# Editing a minibinder against PatD

The target was PatD, a heterocyst frequency control protein from Cyanobacteriota. The sequence used may represent a single domain.

Target sequence: MLPLSKRQEYQEFQQALEQLHSRIDATDLEIVAIKAAFQDVKQLFTSQIANLSAEEIAPDNASRWQSIQTEIHKQMRLLETEMLRLQAARSSATSKARASGISDRLKILIQYCEALL

Starting minibinder, 89 residues: SARELIRKAIQILPAGKIDSEESRVAVDAFIDIVEDMGVSVEEARRIWEEQKREGLSYLRSQGASPEKIRKLKEAFEEIRRRIEELANQ

Here is the predicted structure of the unmutated complex.
Amino acid sequence: MLPLSKRQEYQEFQQALEQLHSRIDATDLEIVAIKAAFQDVKQLFTSQIANLSAEEIAPDNASRWQSIQTEIHKQMRLLETEMLRLQAARSSATSKARASGISDRLKILIQYCEALL
Amino acid sequence: SARELIRKAIQILPAGKIDSEESRVAVDAFIDIVEDMGVSVEEARRIWEEQKREGLSYLRSQGASPEKIRKLKEAFEEIRRRIEELANQ
């Protein structure tokens, strides 16, 4: 079980991921809004998640937490690359195809947050 | 520019462990940006050489393992093969 402060940070991160996911799943992709939502996710990740330590995590949970944290870092790197692919798309059909992959990645990130909460 | 977008998109390679997922995503991103932004094959080859050189230089400066250096070279070789497939269209 995570300390309250860490749970609050993952809750805020999950809320940002869900906002981006909602935009990605929308019938009409609004690229400007999607970019803004992604910047919010990146900001929360870098300021609140990326530098969390094992401090105050019960020893029985520390290894599991570290594994999930490592996976969140990897998924964020992949997400950023996939967002750049989305920006390059020149047609609505290509945008929707690339958004589908991003939607799947966001579900994975949200599931990791849920596993820690 | 296409050059800068590609540079950012493939930064996952030196930053990560270069597993199969990271490699696939980076390779796809390179090629998709080249195609979508209308980058010529000749310019794609120049970007490829530049980014491979910079990635290897970075890994060596960080003391990266021979295995990670090999994986970076392998990802760039796959990008090269995909560029040459475009050249043959």

The site was mostly helical and rich in positive charge, with target K74, R77, R85, R98 and R105 lying around the uncharged L78, T81, L84 and A88. The starting binder met it with its first and second helices and the loop between them. All structures and binding effects described here were inferred by computation, not observed in experiments.

Each mutant was made from, and compared with, the best design so far, called the parent sequence.

## 1. A to L at position 9

This mutant was predicted to bind more strongly than the parent sequence. In the binder's first helix, A9 had rested against target L84 and made a backbone hydrogen bond to target T81. L9 instead packed against T81.

Nearby, binder L5 gained contact with target Q87 and A88, and binder K8 with target L84, while binder I12 left T81. Binder R24 also no longer sat near the like charge of target R105. The larger hydrophobic side chain may have helped by reseating the helix. L9 was carried forward.

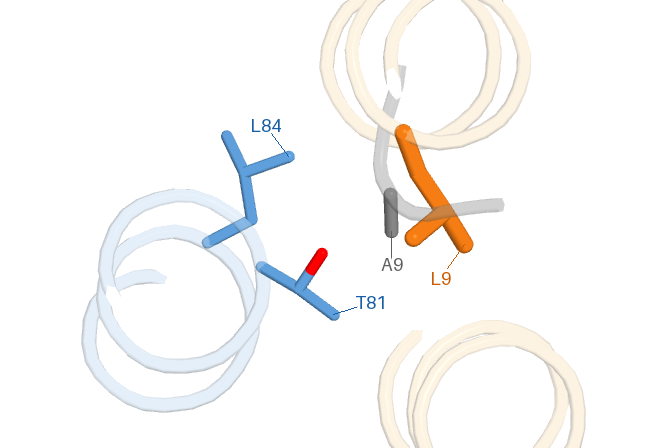
A to L at binder position 9, with the old side chain in gray, the new one in orange, and target T81 and L84 in blue. Throughout, dashed lines are the polar contacts of just the one model drawn; the text follows the consensus of the predictions, so the two can differ.

## 2. L to V at position 5, I to K at position 12, D to E at position 36

The computed verdict was far worse binding. In the parent sequence, L5 lay against target Q87 and A88, I12 against target R77 and E80, and D36 touched target A88 while forming a salt bridge with target R98.

The mutant could not be placed reliably on PatD. A lysine near target R77 might have been repelled, but no single edit could be blamed, and all were discarded.

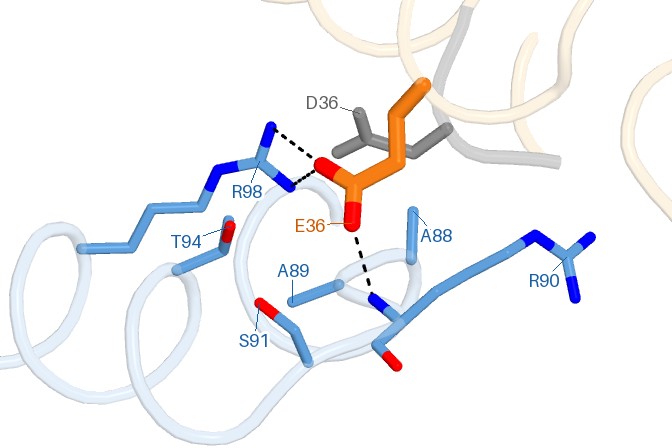
D to E at binder position 36, with target A88, A89, R90 and R98 among the residues drawn.

## 3. D to S at position 19, V to I at position 25, A to V at position 75

With these edits, the modelled complex stayed about as strong as before. Binder D19, in the loop, had formed a salt bridge with target K74, which the neutral S19 only grazed. In the second helix, binder I25 met target L78 and T81 as V25 had. Position 75, in the binder's fourth helix, had no consistent contact with either side chain in place.

The tie could have reflected harmless edits or opposing effects that cancelled. The parent sequence was retained.

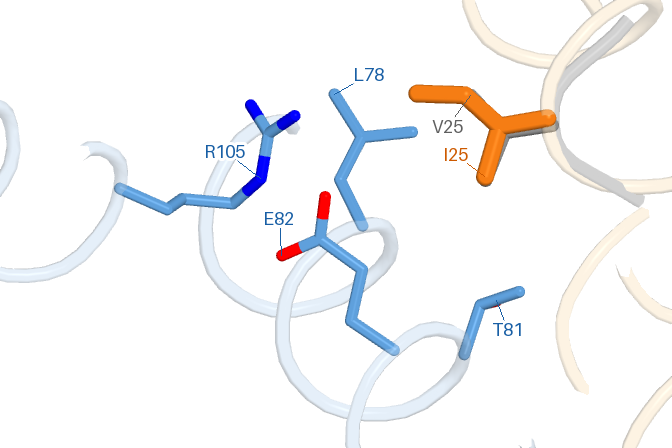
V to I at binder position 25, beside target L78, T81, E82 and R105.

## 4. I to T at position 12

With this edit made, the parent sequence was predicted to be much the better binder, and it was kept. Binder I12 had packed against target R77 and E80. T12 kept E80, lost R77 and formed a hydrogen bond to target T81.

Binder L9 also reached target L84, binder P14 reached target R77, and binder D36 gained a backbone hydrogen bond with target R90. These additions did not compensate, suggesting that hydrophobic cover for the carbon stem of R77 mattered more.

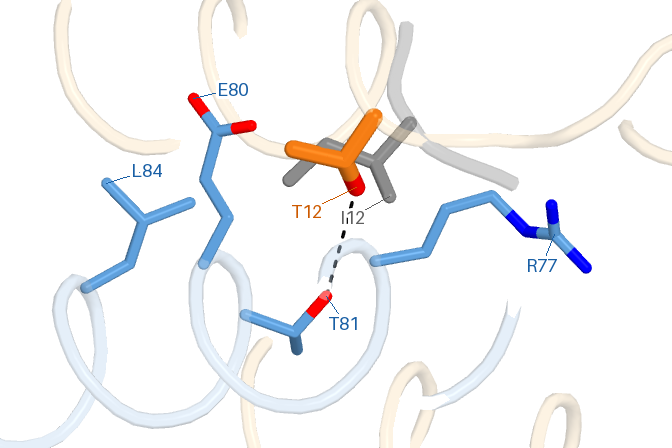
I to T at binder position 12, beside target R77, E80, T81 and L84.

## 5. E to R at position 22, V to T at position 25, M to Q at position 37

Predicted binding moved sharply downward. In the binder's second helix, E22 had formed a salt bridge with target R77 and leaned on target K74 and L78. Binder V25 had covered target L78 and T81, and binder M37 target A88 and R90.

No dependable bound arrangement emerged. Reversing a charge beside basic residues and making hydrophobic contacts polar were both plausible causes. None of the edits was kept.

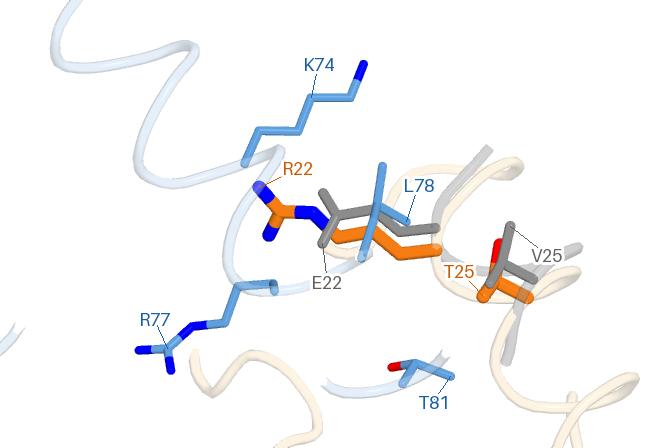
E to R at binder position 22 and V to T at position 25, with target K74, R77, L78 and T81.

## 6. S to A at position 20

In the prediction, this mutant seemed to bind far less strongly than the parent sequence. Neither S20 nor A20, at the start of the binder's second helix, made lasting contact with PatD, and the only contact gained was between binder P14 and target R77.

The contacts did not explain the loss, and the mutant was set aside.

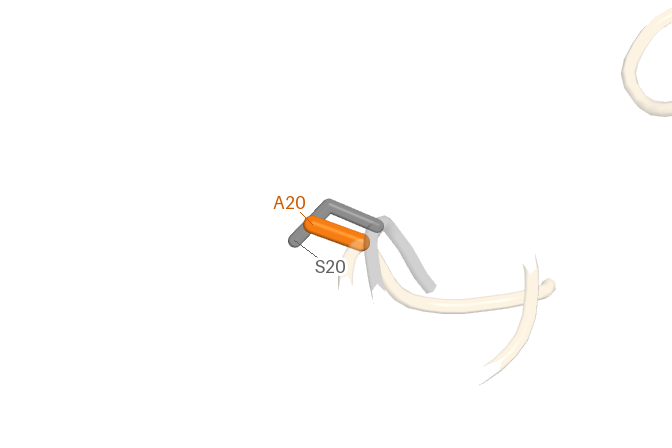
S to A at binder position 20, with no target residue near enough to be drawn.

## 7. E to Y at position 22

The prediction for this edit was far worse binding. Binder Y22 packed against target R77 and L78, but lacked the glutamate's salt bridge to R77 and its contact with target K74. Farther along the helix, binder I33 and M37 lost target A88, and M37 also lost target R90.

New contacts from binder P14 to target R77 and binder D36 to target R90 did not offset this. An aromatic ring was apparently a poor substitute for negative charge here, so E22 stayed.

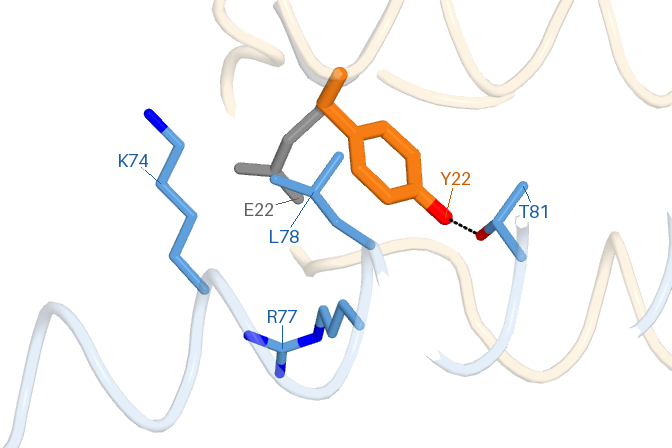
E to Y at binder position 22, among target K74, R77, L78 and T81.

## 8. D to S at position 19

Owing to this edit, the modelled complex weakened greatly. The salt bridge from binder D19 to target K74 gave way to a marginal touch. Binder M37 lost target R90, although binder D36 gained a backbone hydrogen bond there and binder L9 reached target L84.

The loop's charge pair probably mattered, and D19 was kept. The same edit had been tolerated in mutant 3, so its cost appeared to depend on the accompanying edits.

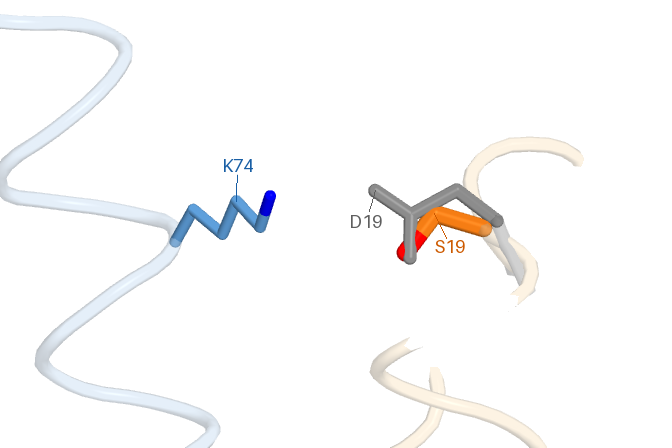
D to S at binder position 19, next to target K74.

## 9. L to N at position 5, E to K at position 21, I to M at position 33

Were these edits adopted, the parent sequence would be expected to bind far better than the result. Binder E21 had formed salt bridges with target K74 and R105 and touched target L78. Binder L5 and I33 had both met target A88, with L5 also reaching target Q87.

The mutant's position on PatD was uncertain. A lysine between positive target residues was a likely liability, though the other edits could have contributed. All were dropped.

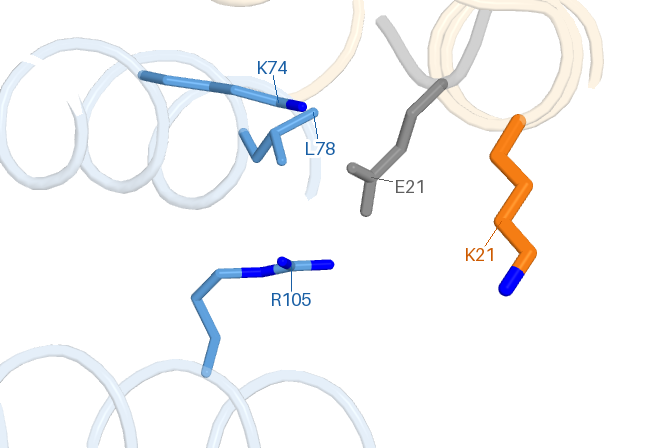
E to K at binder position 21, with the mutant overlaid on the parent sequence's pose beside target K74, L78 and R105.

## 10. D to F at position 32

Computed binding fell steeply relative to the parent sequence. In the second helix, binder D32 had formed salt bridges with target R85 and R98. With phenylalanine there, no trustworthy complex was obtained.

Because this edit came alone, the loss could be traced to position 32. A small carboxylate presumably suited these arginines better than a bulky neutral ring, and D32 remained.

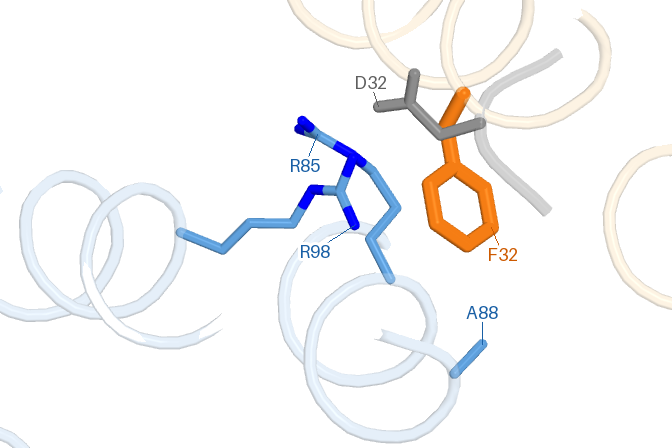
D to F at binder position 32, with target R85, A88 and R98.

## 11. K to N at position 17, D to E at position 36, G to A at position 55

This mutant was predicted to bind about as strongly as the parent sequence. Binder loop residue 17 only brushed target R77 in either form, and position 55, in the third helix, made no stable target contact.

Binder E36 kept target A88, added target A89 and hydrogen bonded to the backbone of target R90, but gave up the salt bridge to target R98. Binder D32 also lost its packing against R98. Gains and losses may have balanced, and the edits were not carried forward.

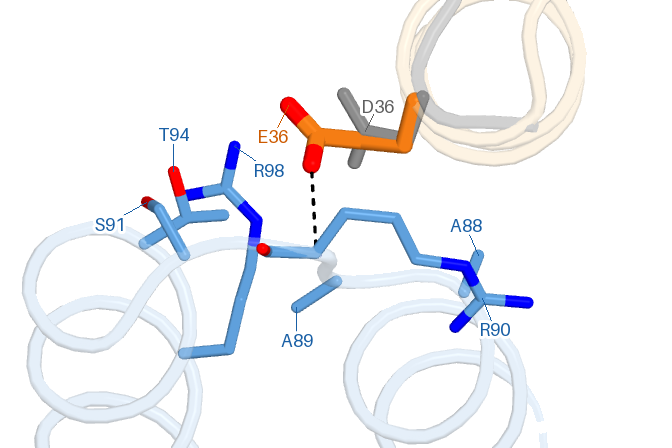
D to E at binder position 36, near target A88, A89, R90, S91, T94 and R98.

## 12. I to S at position 12, E to L at position 22, D to Y at position 32

The modelled result was much worse binding, and the parent sequence stood. The edits removed the binder isoleucine that covered target R77 and E80, along with the acids that paired with target R77, R85 and R98.

No convincing placement was found. The outcome agreed with earlier single edits at these positions, but the share of each new side chain was unknown.

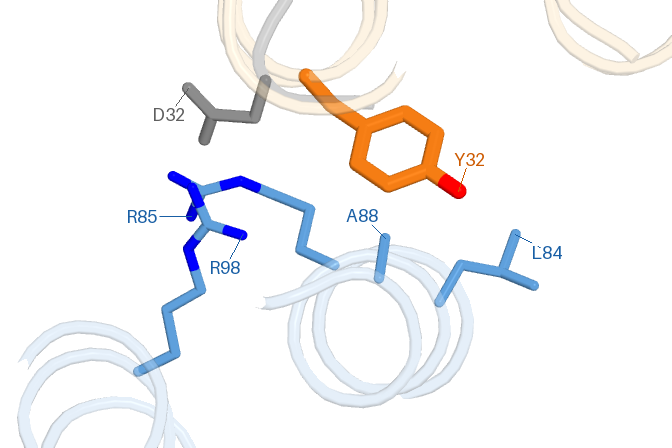
D to Y at binder position 32, with target L84, R85, A88 and R98.

## 13. V to I at position 25

As a result of this edit, the predicted complex became much weaker. Binder I25 still lay against target L78 and T81, but binder L5 lost target A88 and binder M37 lost target R90.

The altered shape may have shifted packing at the far end of the interface. Any such effect depended on context, since mutant 3 had carried I25 without a net penalty. V25 was retained.

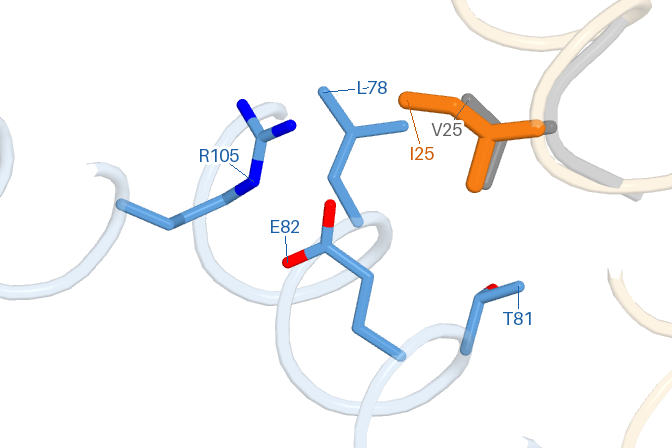
V to I at binder position 25, shown with target L78, T81, E82 and R105.

## 14. P to V at position 14, S to A at position 20, A to V at position 75

Once these edits were made, the parent sequence was outperformed in predicted binding. The positions lay in the binder's first, second and fourth helices, and none held a steady target contact before or after. The only addition was binder D36 packing against target A89.

The contacts offered little explanation, although an effect on the binder's own fold was possible. A20 had been strongly unfavorable alone, and neither valine was tested separately, so the credit belonged to the combination. This mutant became the parent sequence.

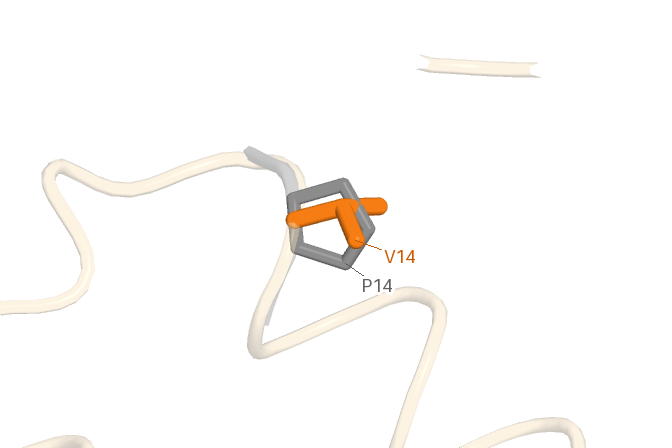
P to V at binder position 14, with no target residue close enough to appear.

## 15. A to M at position 29

According to the model, binding moved far downward. Binder A29, in the second helix, had sat against target R85. M29 kept that contact and reached target T81 and E82, while binder E22 lost its packing on target L78.

The longer side chain touched more of PatD but may have crowded a closely fitted spot. A29 was kept.

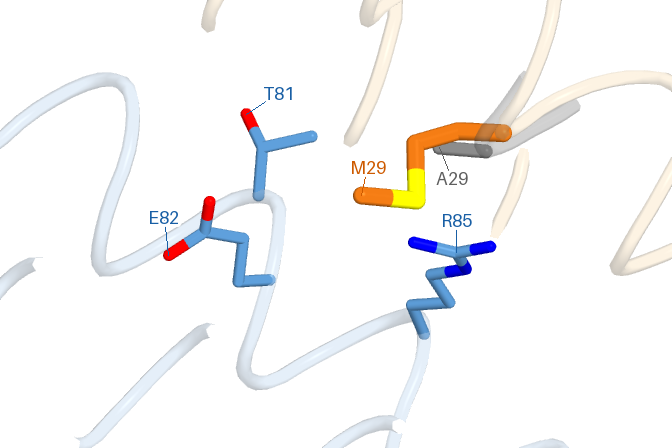
A to M at binder position 29, beside target T81, E82 and R85.

## 16. V to Y at position 25

The modelled mutant seemed to bind about as well as the parent sequence. Binder Y25 kept target L78, exchanged target T81 for E82, and hydrogen bonded to target R105. Meanwhile, binder E21 lost its salt bridge to R105.

The new polar contact may have offset the lost one. Tolerance of tyrosine also argued against size alone explaining the isoleucine result, although the parent sequences differed. The edit was not adopted.

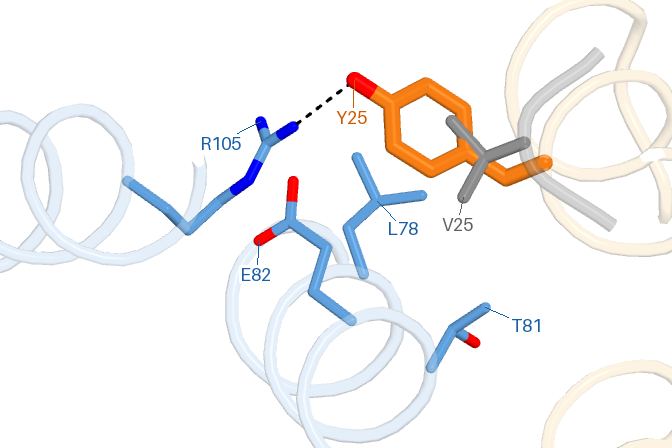
V to Y at binder position 25, with target L78, T81, E82 and R105.

## The final design and what PatD wanted from a binder

Mutant 14 was the best design overall and was predicted to bind far better than the start. It carried A to L at position 9, P to V at position 14, S to A at position 20 and A to V at position 75.

Final sequence: SARELIRKLIQILVAGKIDAEESRVAVDAFIDIVEDMGVSVEEARRIWEEQKREGLSYLRSQGASPEKIRKLKEVFEEIRRRIEELANQ

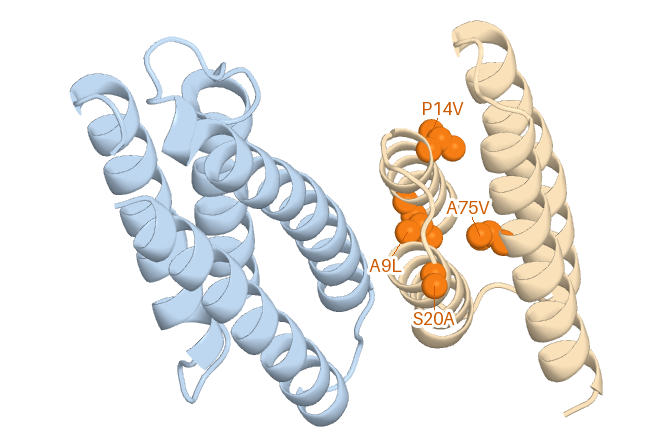
The whole final complex, with the target in pale blue, the binder in pale orange and side chains that differ from the start as orange spheres.

The predictions favored acidic binder residues facing the target's basic ones: D19 with K74, E21 with K74 and R105, E22 with R77, and D32 with R85 and R98. Binder D36 also paired with target R98, though glutamate was tolerated there in one combination.

They also favored hydrophobic packing, with binder L9 on target T81, binder I12 on target R77 and E80, and a small residue at binder position 29 against target R85. Valine or tyrosine suited binder position 25, over target L78, whereas isoleucine alone did not. Binder L5, I33 and M37 gathered around target A88, but none was edited alone.

The changes to avoid, by these predictions, were removing the interface acids, making binder position 12 polar and putting a long side chain at position 29. Extra contacts did not guarantee better predicted binding, and edits away from the interface could matter greatly, with effects that depended on the rest of the sequence.